The target is PqqA binding protein 2 from Pseudomonas putida: MNLIDRQQALALGRGLRLDWEPRKACHVLLYAGGIIELNASAGWVLELLDGHSTVATVIDRLAQRFPNVPGLEEDVLAFLEVARAKSWIE

The starting binder is an antibody Fv: VH: EVQLVQSGAEVKKPGASVKVSCKASGYTSRSHILHWVRQAPGQGLEWIGGILQLFDILIYRRKFQGRVTMTADTSTSTVYMELSSLRSEDTAVYYCAREYNSALKYWGQGTLVTVSS VL: DVQVTQSPSSLSASVGDRVTITCRSSQSVKQQDGIEVFSWYLHKPGKAPQLLIYEASNRASGVPDRFSGSGSGTDFTLTISSLQPEDFATYYCMQNKYFPVTFGQGTKVEIK

Folding the sequences together gives this model.
């Protein structure tokens, strides 16, 4: 089972750094083998992963910042599942 | 069933750019990464990068960082890869491939890009 | 980068032979749930690569039973139990746990 537990806390994977790229006005995830360009939403999700806040708390914070976004929780959970599978988060 | 159809062969001069398209038909998921892989003559398979359309995430291999750009047009179910500052060693067949169960299950037919002076 | 070393680079075999191809990754490709993020592909000239095995040991839909995958952690094996004339091709392994995605160098299987 690879489903994200809403009560777990997540953090960036080891060897990864979240940064801001002013030339492209986006967050980037820097890894040894290259770069991952993130849209604003993915950047905000990853910024909230501090190893202490639960996934439920992260979703609540995003919902407050972006009210009335249909499917926000589903999209965040799907993204976190991909990110964990790819070792961007742990 | 998913089918990936790529744009036709291209001949380019060094220093030019090429833009290859990959159009999907059938059901696709925004959470499945679309990958770009190439094979130069006499060489093995080489991964270039990928796009996760869920959240529009673009993943680039360091070797191609700065020369490759990927975009998507959701209205036509088409992903594009543009490679700039072409060199003779960029001559290759370029494939798009859709991930399923962390493997590359669906492949486009390939696009030959020839870079010659 | 996770290096994937594939051997042999080429081999010749007769129809009916058992063929074994191995790959070794420079680090484990096992997820926390125990799934091995490792796959095998068949590639013939003029055609797109074809997925044979995913998750180290699962045959893809439509792949004949003579193809099997095994291994865990860093060491993986593709076996063709009884080589058929249509099986001559180049075979590649791939890890996809870590970016960049990396392939083995390929094994060319020639009949005879």
């Amino acid at each position: 089972m690879n489903l994200i537990d809403r009560q777990q806390a997540l953090a960036l994977g080891r060897g990864l750094r979240l940064d801001w790229e002013p030339r492209k006005a986006c967050h980037v995830l820097l890894y040894a083998g290259g770069i991952i360009e993130l849209n604003a939403s993915a950047g905000w999700v990853l910024e909230l992963l501090d190893g202490h806040s639960t996934v439920a708390t992260v979703i609540d914070r995003l919902a407050q910042r972006f009210p009335n976004v249909p499917g926000l929780e589903e999209d965040v959970l799907a993204f976190l599942e991909v990110a964990r599978a790819k070792s961007w988060i742990e | 069933e998913v089918q990936l159809v790529q744009s036709g062969a291209e001949v380019k001069k060094p220093g030019a750019s090429v833009k290859v398209s990959c159009k999907a038909s059938g059901y696709t998921s925004r959470s499945h990464i679309l990958h770009w892989v190439r094979q130069a003559p006499g060489q093995g398979l080489e991964w270039i990068g990928g796009i996760l359309q869920l959240f529009d995430i673009l993943i680039y291999r360091r070797k191609f960082q700065g020369r490759v750009t990927m975009t998507a047009d959701t209205s036509t179910s088409t992903v594009y890869m543009e490679l700039s500052s072409l060199r003779s060693e960029d001559t290759a067949v370029y494939y798009c491939a859709r991930e399923y169960n962390s493997a590359l299950k669906y492949w486009g037919q390939g696009t030959l890009v020839t870079v010659s002076s | 980068d996770v290096q994937v070393t594939q051997s042999p680079s080429s081999l010749s075999a007769s129809v009916g032979d058992r063929v074994t191809i191995t790959c070794r990754s420079s680090q484990s490709v096992k997820q926390q749930d125990g799934i091995e993020v490792f796959s095998w592909y068949l590639h013939k000239p003029g055609k797109a690569p074809q997925l044979l095995i995913y998750e180290a040991s699962n045959r893809a839909s439509g792949v004949p039973d003579r193809f099997s995958g095994s291994g865990s952690g860093t060491d993986f094996t593709l076996t063709i139990s009884s080589l058929q004339p249509e099986d001559f091709a180049t075979y590649y392994c791939m890890q996809n746990k870590y970016f960049p995605v990396t392939f083995g160098q390929g094994t060319k299987v020639e009949i005879k």

The site combines a target strand (Gly34 to Leu38), a helical surface bearing Ala42, Asp75, Phe79 and Lys86, and nearby Trp88. VH CDR-H2 and the adjoining framework follow the strand and reach onto the helices, while VL CDR-L3 lies around Lys86.

Numbering is sequential along each chain. Binder residues are marked VH or VL, and unmarked residues are the target's. All structures and outcomes here are computed, and none is measured.

The first round changes VH Asp56 in CDR-H2, which grazes Glu37 and Asn39, and VL Gln31 in CDR-L1, which grazes Asn2 and Ala85. What's the verdict on VH Asp56Thr + VL Gln31Trp? Unfavourable, with weaker predicted binding than the start, which remains the running best. No reliable pose emerges, and such faint original contacts do not explain the loss.

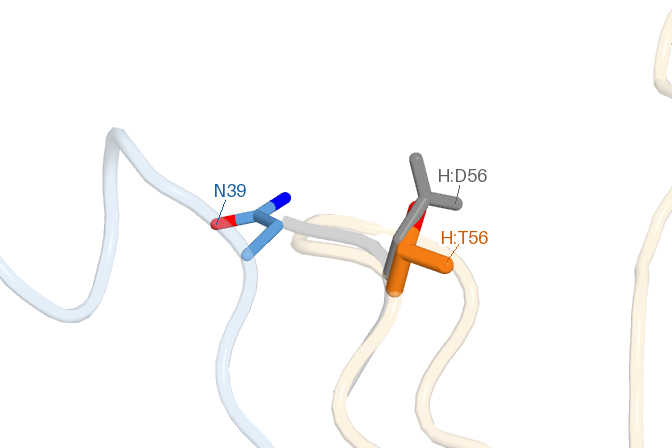
VH Asp56Thr beside target Asn39, with the old side chain gray, the new one orange and the target blue. In every panel, a dashed line is a polar contact in that particular model; the text goes by what most predictions agree on, which may be fewer bonds.

VH Leu58 makes a backbone hydrogen bond with Glu37, and VH Glu99 in CDR-H3 forms a salt bridge with Lys86. Is VH Leu58Lys + VH Glu99Tyr likely to be harmful to binding? Yes, it is predicted to be harmful. The new contacts are uncertain. Tyrosine cannot keep the salt bridge, but either mutation could be responsible.

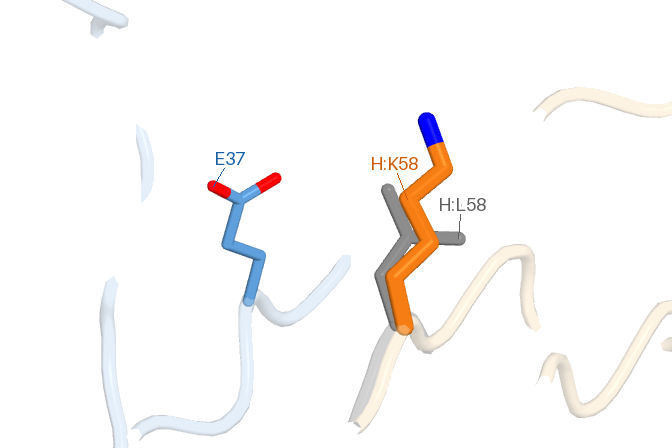
VH Leu58Lys beside target Glu37.

VH Asp56 lies at the edge of Glu37 and Asn39, and VL Asp33 in CDR-L1 brushes Met1 and Asn2. Can VH Asp56Gln + VL Asp33Thr be regarded as beneficial for engagement of the target? No, it is computed to be inconsequential and is not kept. Both new side chains stay peripheral. In the framework, VH Arg62 gains contacts with Tyr31, Gly33 and Gly34 while VH Tyr60 loses some with Tyr31 and Ile35, perhaps an even trade.

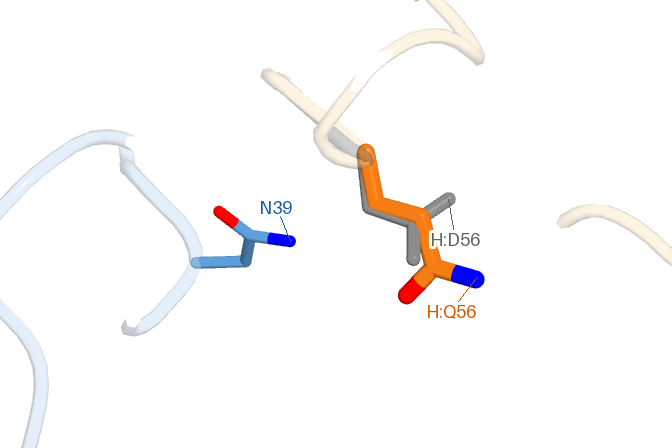
VH Asp56Gln beside target Asn39.

VH Leu58 pairs with Glu37 through the backbone. Should VH Leu58Lys on its own be avoided? Yes, in this background predicted binding drops, and the pose is unresolved. A lysine near a glutamate looks attractive, but a backbone bond does not mean that their side chains meet.

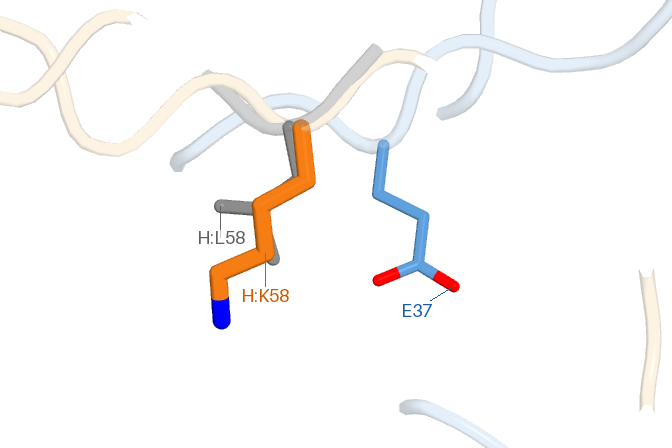
VH Leu58Lys with target Glu37.

In CDR-H2, VH Phe55 hydrogen-bonds to Asn39 through its backbone and rests against Ser41, Ala42, Asp75, Val76 and Phe79. VH Ile57 contacts Leu38, Ala42, Phe79 and Trp88. What's the verdict on VH Phe55His + VH Ile57Ser? Unfavourable: modelled binding weakens, with no dependable pose. Two smaller, more polar side chains probably cover this largely hydrophobic surface poorly.

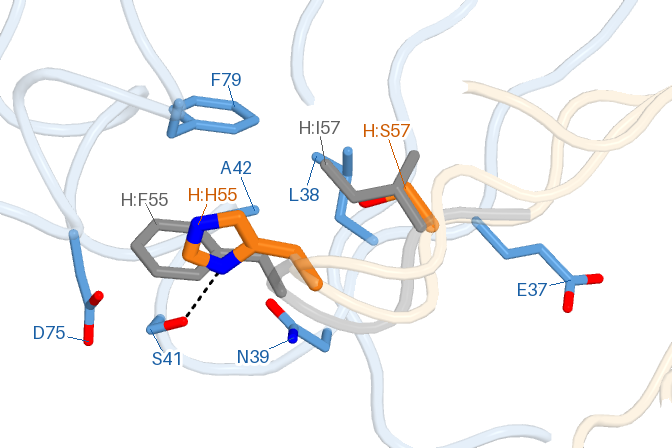
VH Phe55His + VH Ile57Ser among target Leu38, Asn39, Ala42, Asp75 and Phe79.

VH Glu99 pairs with the charge of Lys86, while VL Asp33 skims Met1 and Asn2. Is VH Glu99Asp + VL Asp33Ile likely to harm binding? Yes, harm is predicted, and the binder cannot be placed with confidence. Aspartate keeps the charge but may be too short for the salt bridge, though its effect is not isolated.

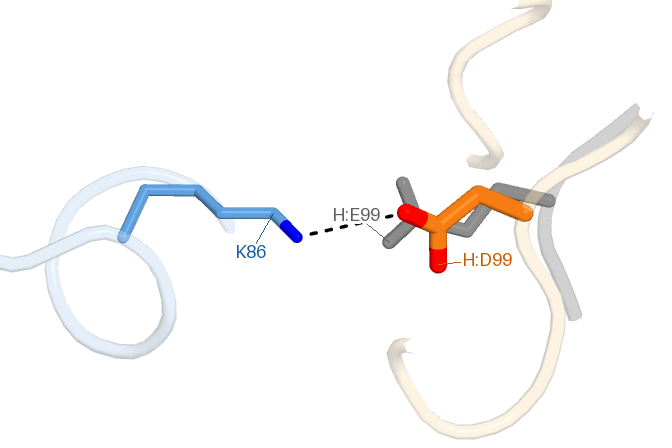
VH Glu99Asp beside target Lys86.

VH Leu52 in CDR-H2 leans on Val82, and VH Leu58 bonds to the Glu37 backbone. Can VH Leu52Val + VH Leu58Lys be regarded as beneficial? No, predicted binding is about level with the running best, which stays. Valine may offset the earlier cost of the lysine, but there is no trustworthy pose to show how.

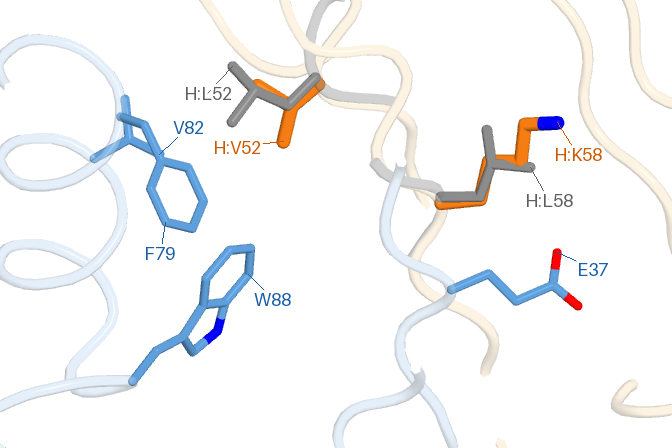
VH Leu52Val + VH Leu58Lys with target Glu37, Phe79, Val82 and Trp88.

VH Phe55 covers the patch around Val76 and Phe79, and VH Ile59 in CDR-H2 sits against Ile36 and Trp88. Should VH Phe55Lys + VH Ile59Trp be avoided? Yes, binding is expected to drop. The new contacts are unknown, but a charge on a nonpolar patch and crowding by tryptophan are both plausible costs.

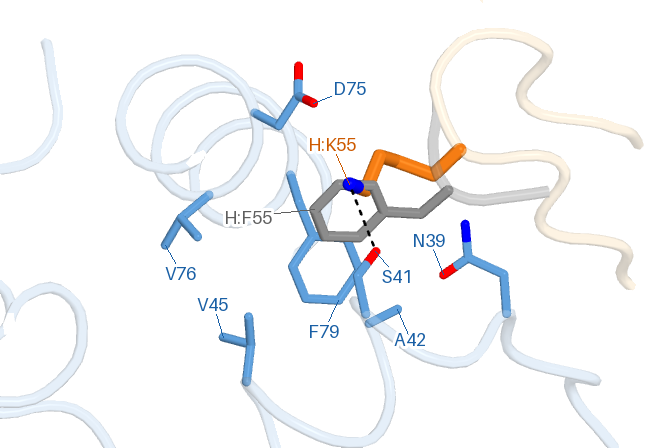
VH Phe55Lys among target Ala42, Val45, Asp75, Val76 and Phe79.

VH Phe55 and VH Ile57 share Ala42 and Phe79 as packing partners. What's the verdict on VH Phe55Asn + VH Ile57His? Unfavourable, with weaker computed binding and a doubtful pose. Asparagine cannot match a phenyl ring's nonpolar surface, and histidine may fit poorly in the space that isoleucine occupies.

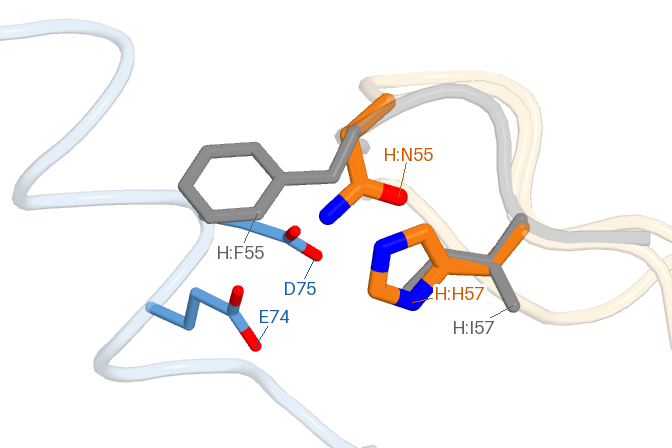
VH Phe55Asn + VH Ile57His near target Glu74 and Asp75, with the old binder laid onto the new pose.

VL Phe99 in CDR-L3 nestles among Tyr31, Lys86 and Trp88. Is VL Phe99Trp likely to be harmful? Yes, it is predicted to weaken binding. No convincing pose is found. Since both side chains are aromatic, the larger ring's size or shape is the likely difficulty.

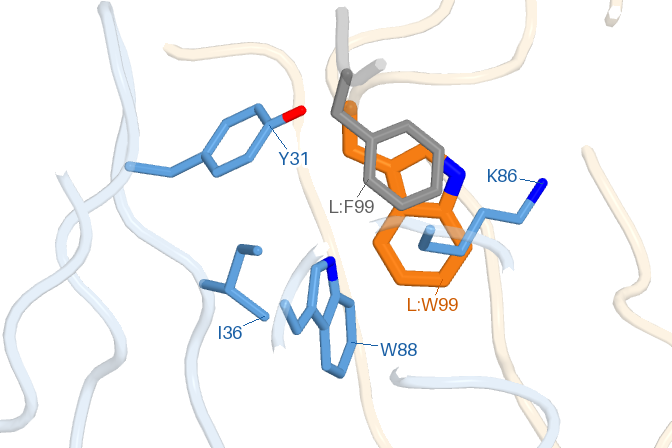
VL Phe99Trp among target Tyr31, Ile36, Lys86 and Trp88.

VH Phe55 spans the helical patch, and VL Tyr98 in CDR-L3 rests on Ser87. Can VH Phe55Val + VL Tyr98Asn be regarded as beneficial? No, it is modelled as detrimental, and its contacts are uncertain. Valine is hydrophobic but may be too small here, although losing the tyrosine ring could also matter.

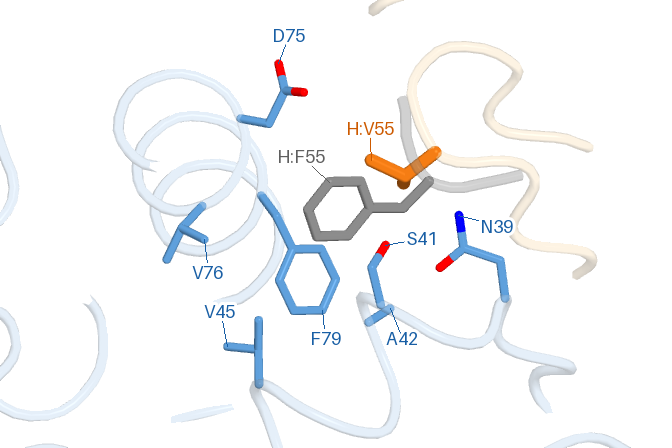
VH Phe55Val among target Ala42, Val45, Asp75, Val76 and Phe79.

VH Ile57 touches Leu38, Ala42, Phe79 and Trp88, next to the backbone bond between VH Leu58 and Glu37. Should VH Ile57Thr + VH Leu58Lys be avoided? No, it boosts predicted binding greatly and becomes the running best.

VH Thr57 keeps only Leu38 and Trp88, and VH Lys58 retains the Glu37 bond. Nearby, VH Phe55 now packs against Asn39 and bonds to it backbone to backbone. Threonine is branched like isoleucine but smaller, so it may let the loop settle closer to the end of the strand. This round alone cannot divide the credit.

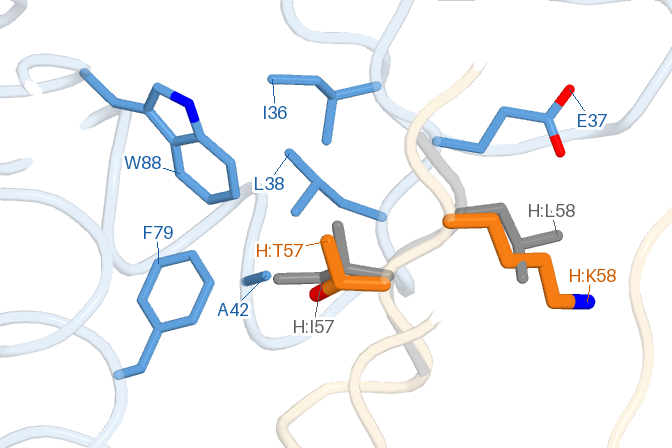
VH Ile57Thr + VH Leu58Lys with target Glu37, Leu38, Ala42, Phe79 and Trp88.

VH Lys58 now holds the backbone bond to Glu37. What's the verdict on the reversal, VH Lys58Leu? Neutral. Predicted binding is about unchanged, and the running best keeps its lysine. Leucine makes the same bond, and VH Leu52 picks up Phe79. This variant differs from the start only by VH Ile57Thr, so threonine appears to account for the previous gain.

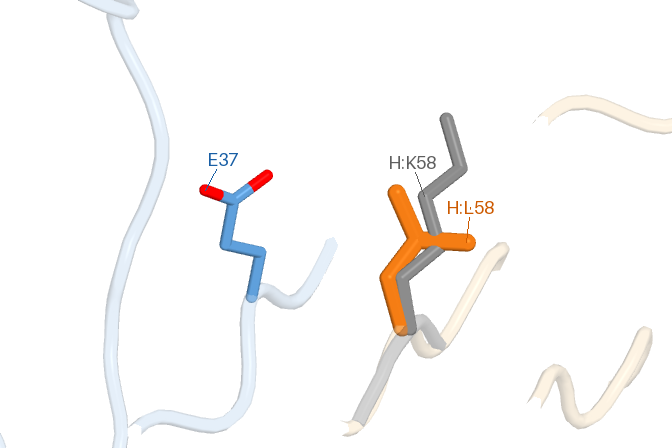
VH Lys58Leu beside target Glu37.

VL Val37 in CDR-L1 has no lasting contact with the target. Is VL Val37Thr likely to be harmful? No, it is predicted to be beneficial and is carried forward. Threonine makes no steady contact either, but VL Gln31 now packs against Ala85 and hydrogen-bonds to its backbone. The effect is probably indirect, through the positioning of CDR-L1.

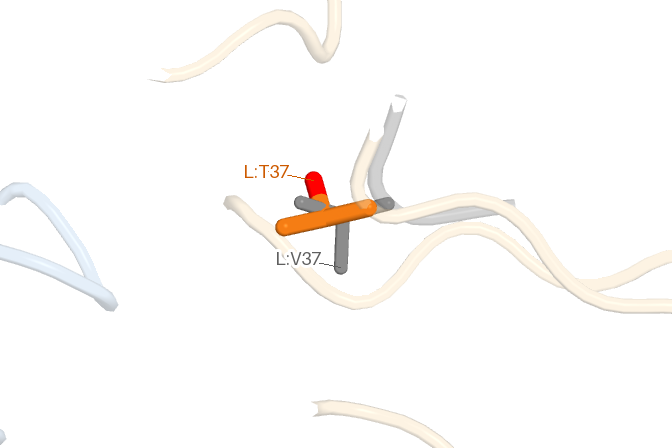
VL Val37Thr, with no target residue close enough to be drawn.

VL Gln31 has those contacts with Ala85, while VL Lys97 in CDR-L3 only skirts Ala85, Lys86 and Ser87. Can VL Gln31Arg + VL Lys97Leu be regarded as beneficial? Yes, computed binding improves, and both mutations join the running best.

VL Arg31 gives up the hydrogen bond but packs against both Leu3 and Ala85. VL Asp33 moves from Asn2 to Leu3, and VH Arg62 gains packing on Gly33. VL Leu97 remains marginal, though it removes a positive charge near Lys86. Either the wider packing or reduced repulsion could explain the gain.

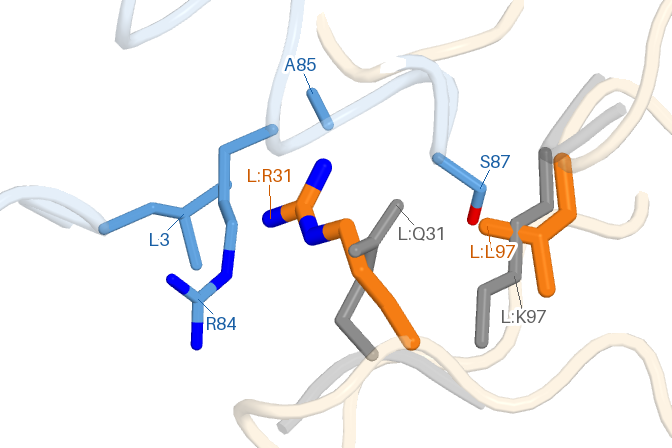
VL Gln31Arg + VL Lys97Leu with target Leu3, Arg84, Ala85 and Ser87.

VH Arg30 in CDR-H1 forms a salt bridge with Asp75, and VL Arg31 lies against Leu3 and Ala85. Should VH Arg30Tyr + VL Arg31Tyr be avoided? Yes, predicted binding drops sharply, leaving no reliable pose. Loss of the salt bridge is a likely contributor, and a rigid ring may also replace the flexible VL arginine poorly.

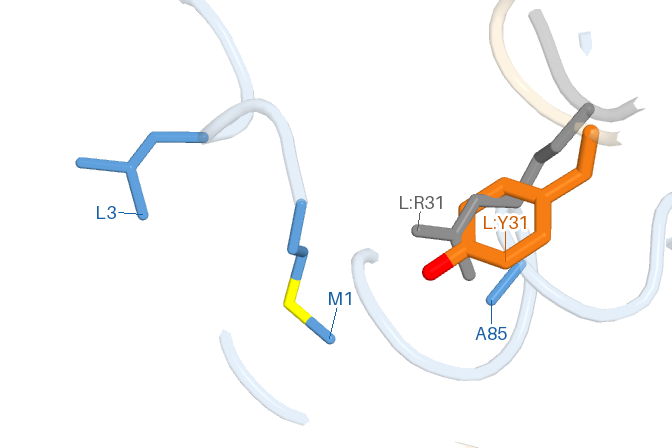
VL Arg31Tyr with target Met1, Leu3 and Ala85.

VH Lys58 pairs with the Glu37 backbone, and VL Asn96 in CDR-L3 hydrogen-bonds to Lys86 through both backbone and side chain. What's the verdict on VH Lys58Leu + VL Asn96Gly? Very unfavourable, with far weaker modelled binding.

VL Gly96 keeps only the backbone bond, and the pose shifts. VH Leu58 pairs with Asn39 instead of Glu37, while VH Phe55 loses its Asn39 pairing, bonds to Ser41 and reaches Val45. The VH reversal is neutral in an earlier background, so suspicion falls on glycine, which removes a bond to Lys86 and may loosen the loop.

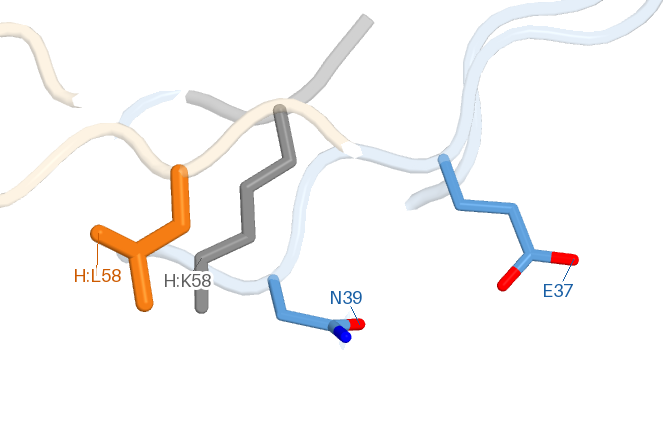
VH Lys58Leu with target Glu37 and Asn39.

VL Asp33 rests against Leu3. Is VL Asp33Asn likely to be harmful? Yes, weaker binding is predicted, and the running best stands. Asparagine hydrogen-bonds to Asn2, and VH gains contacts with Lys86 and Asn39, but VL Arg31 leaves Leu3 and sits near the like charge of Arg84. The aspartate's negative charge may help keep the binder's arginine in place.

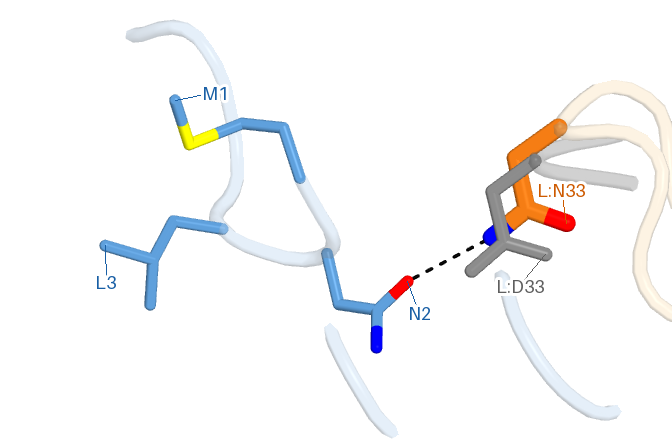
VL Asp33Asn with target Met1, Asn2 and Leu3.

The best design overall carries VH Ile57Thr + VH Leu58Lys + VL Gln31Arg + VL Val37Thr + VL Lys97Leu. It has a confidently modelled interface and is predicted to bind far better than the start.

Its sequence is: VH: EVQLVQSGAEVKKPGASVKVSCKASGYTSRSHILHWVRQAPGQGLEWIGGILQLFDTKIYRRKFQGRVTMTADTSTSTVYMELSSLRSEDTAVYYCAREYNSALKYWGQGTLVTVSS VL: DVQVTQSPSSLSASVGDRVTITCRSSQSVKRQDGIETFSWYLHKPGKAPQLLIYEASNRASGVPDRFSGSGSGTDFTLTISSLQPEDFATYYCMQNLYFPVTFGQGTKVEIK

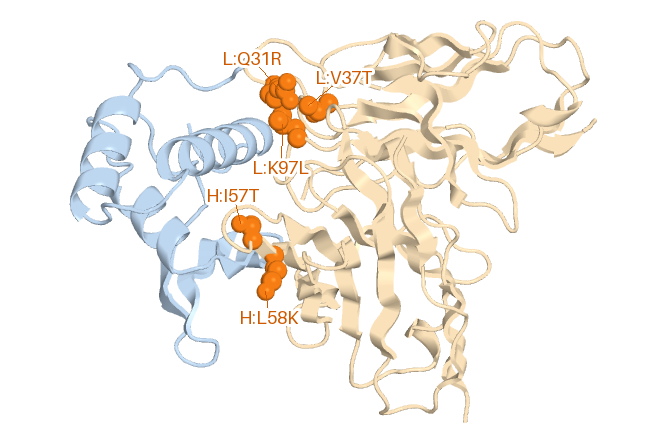
The whole final complex, with the target pale blue, the binder pale orange and side chains that differ from the start as orange spheres.

The predictions favour a binder that pairs backbone to backbone along the target strand and its flanking loops, through VH positions 55, 58, 60 and 62. They favour phenylalanine at VH 55 on the helical patch and a compact threonine at VH 57 against Leu38 and Trp88. With that threonine present, VH 58 accepts lysine or leucine. The best design also keeps polar partners for the target's charges: VH Arg30 for Asp75, and VH Glu99 and VL Asn96 for Lys86. In VL, the preferred residues are phenylalanine at 99, aspartate at 33, threonine at 37, and arginine at 31 together with leucine at 97.

The clearest things to avoid are enlarging VL Phe99 and neutralising VL Asp33 once VL Arg31 is present. Replacing VH Phe55 or disturbing the partners of Asp75 and Lys86 also goes with weaker predicted binding, though that evidence comes only from paired mutations.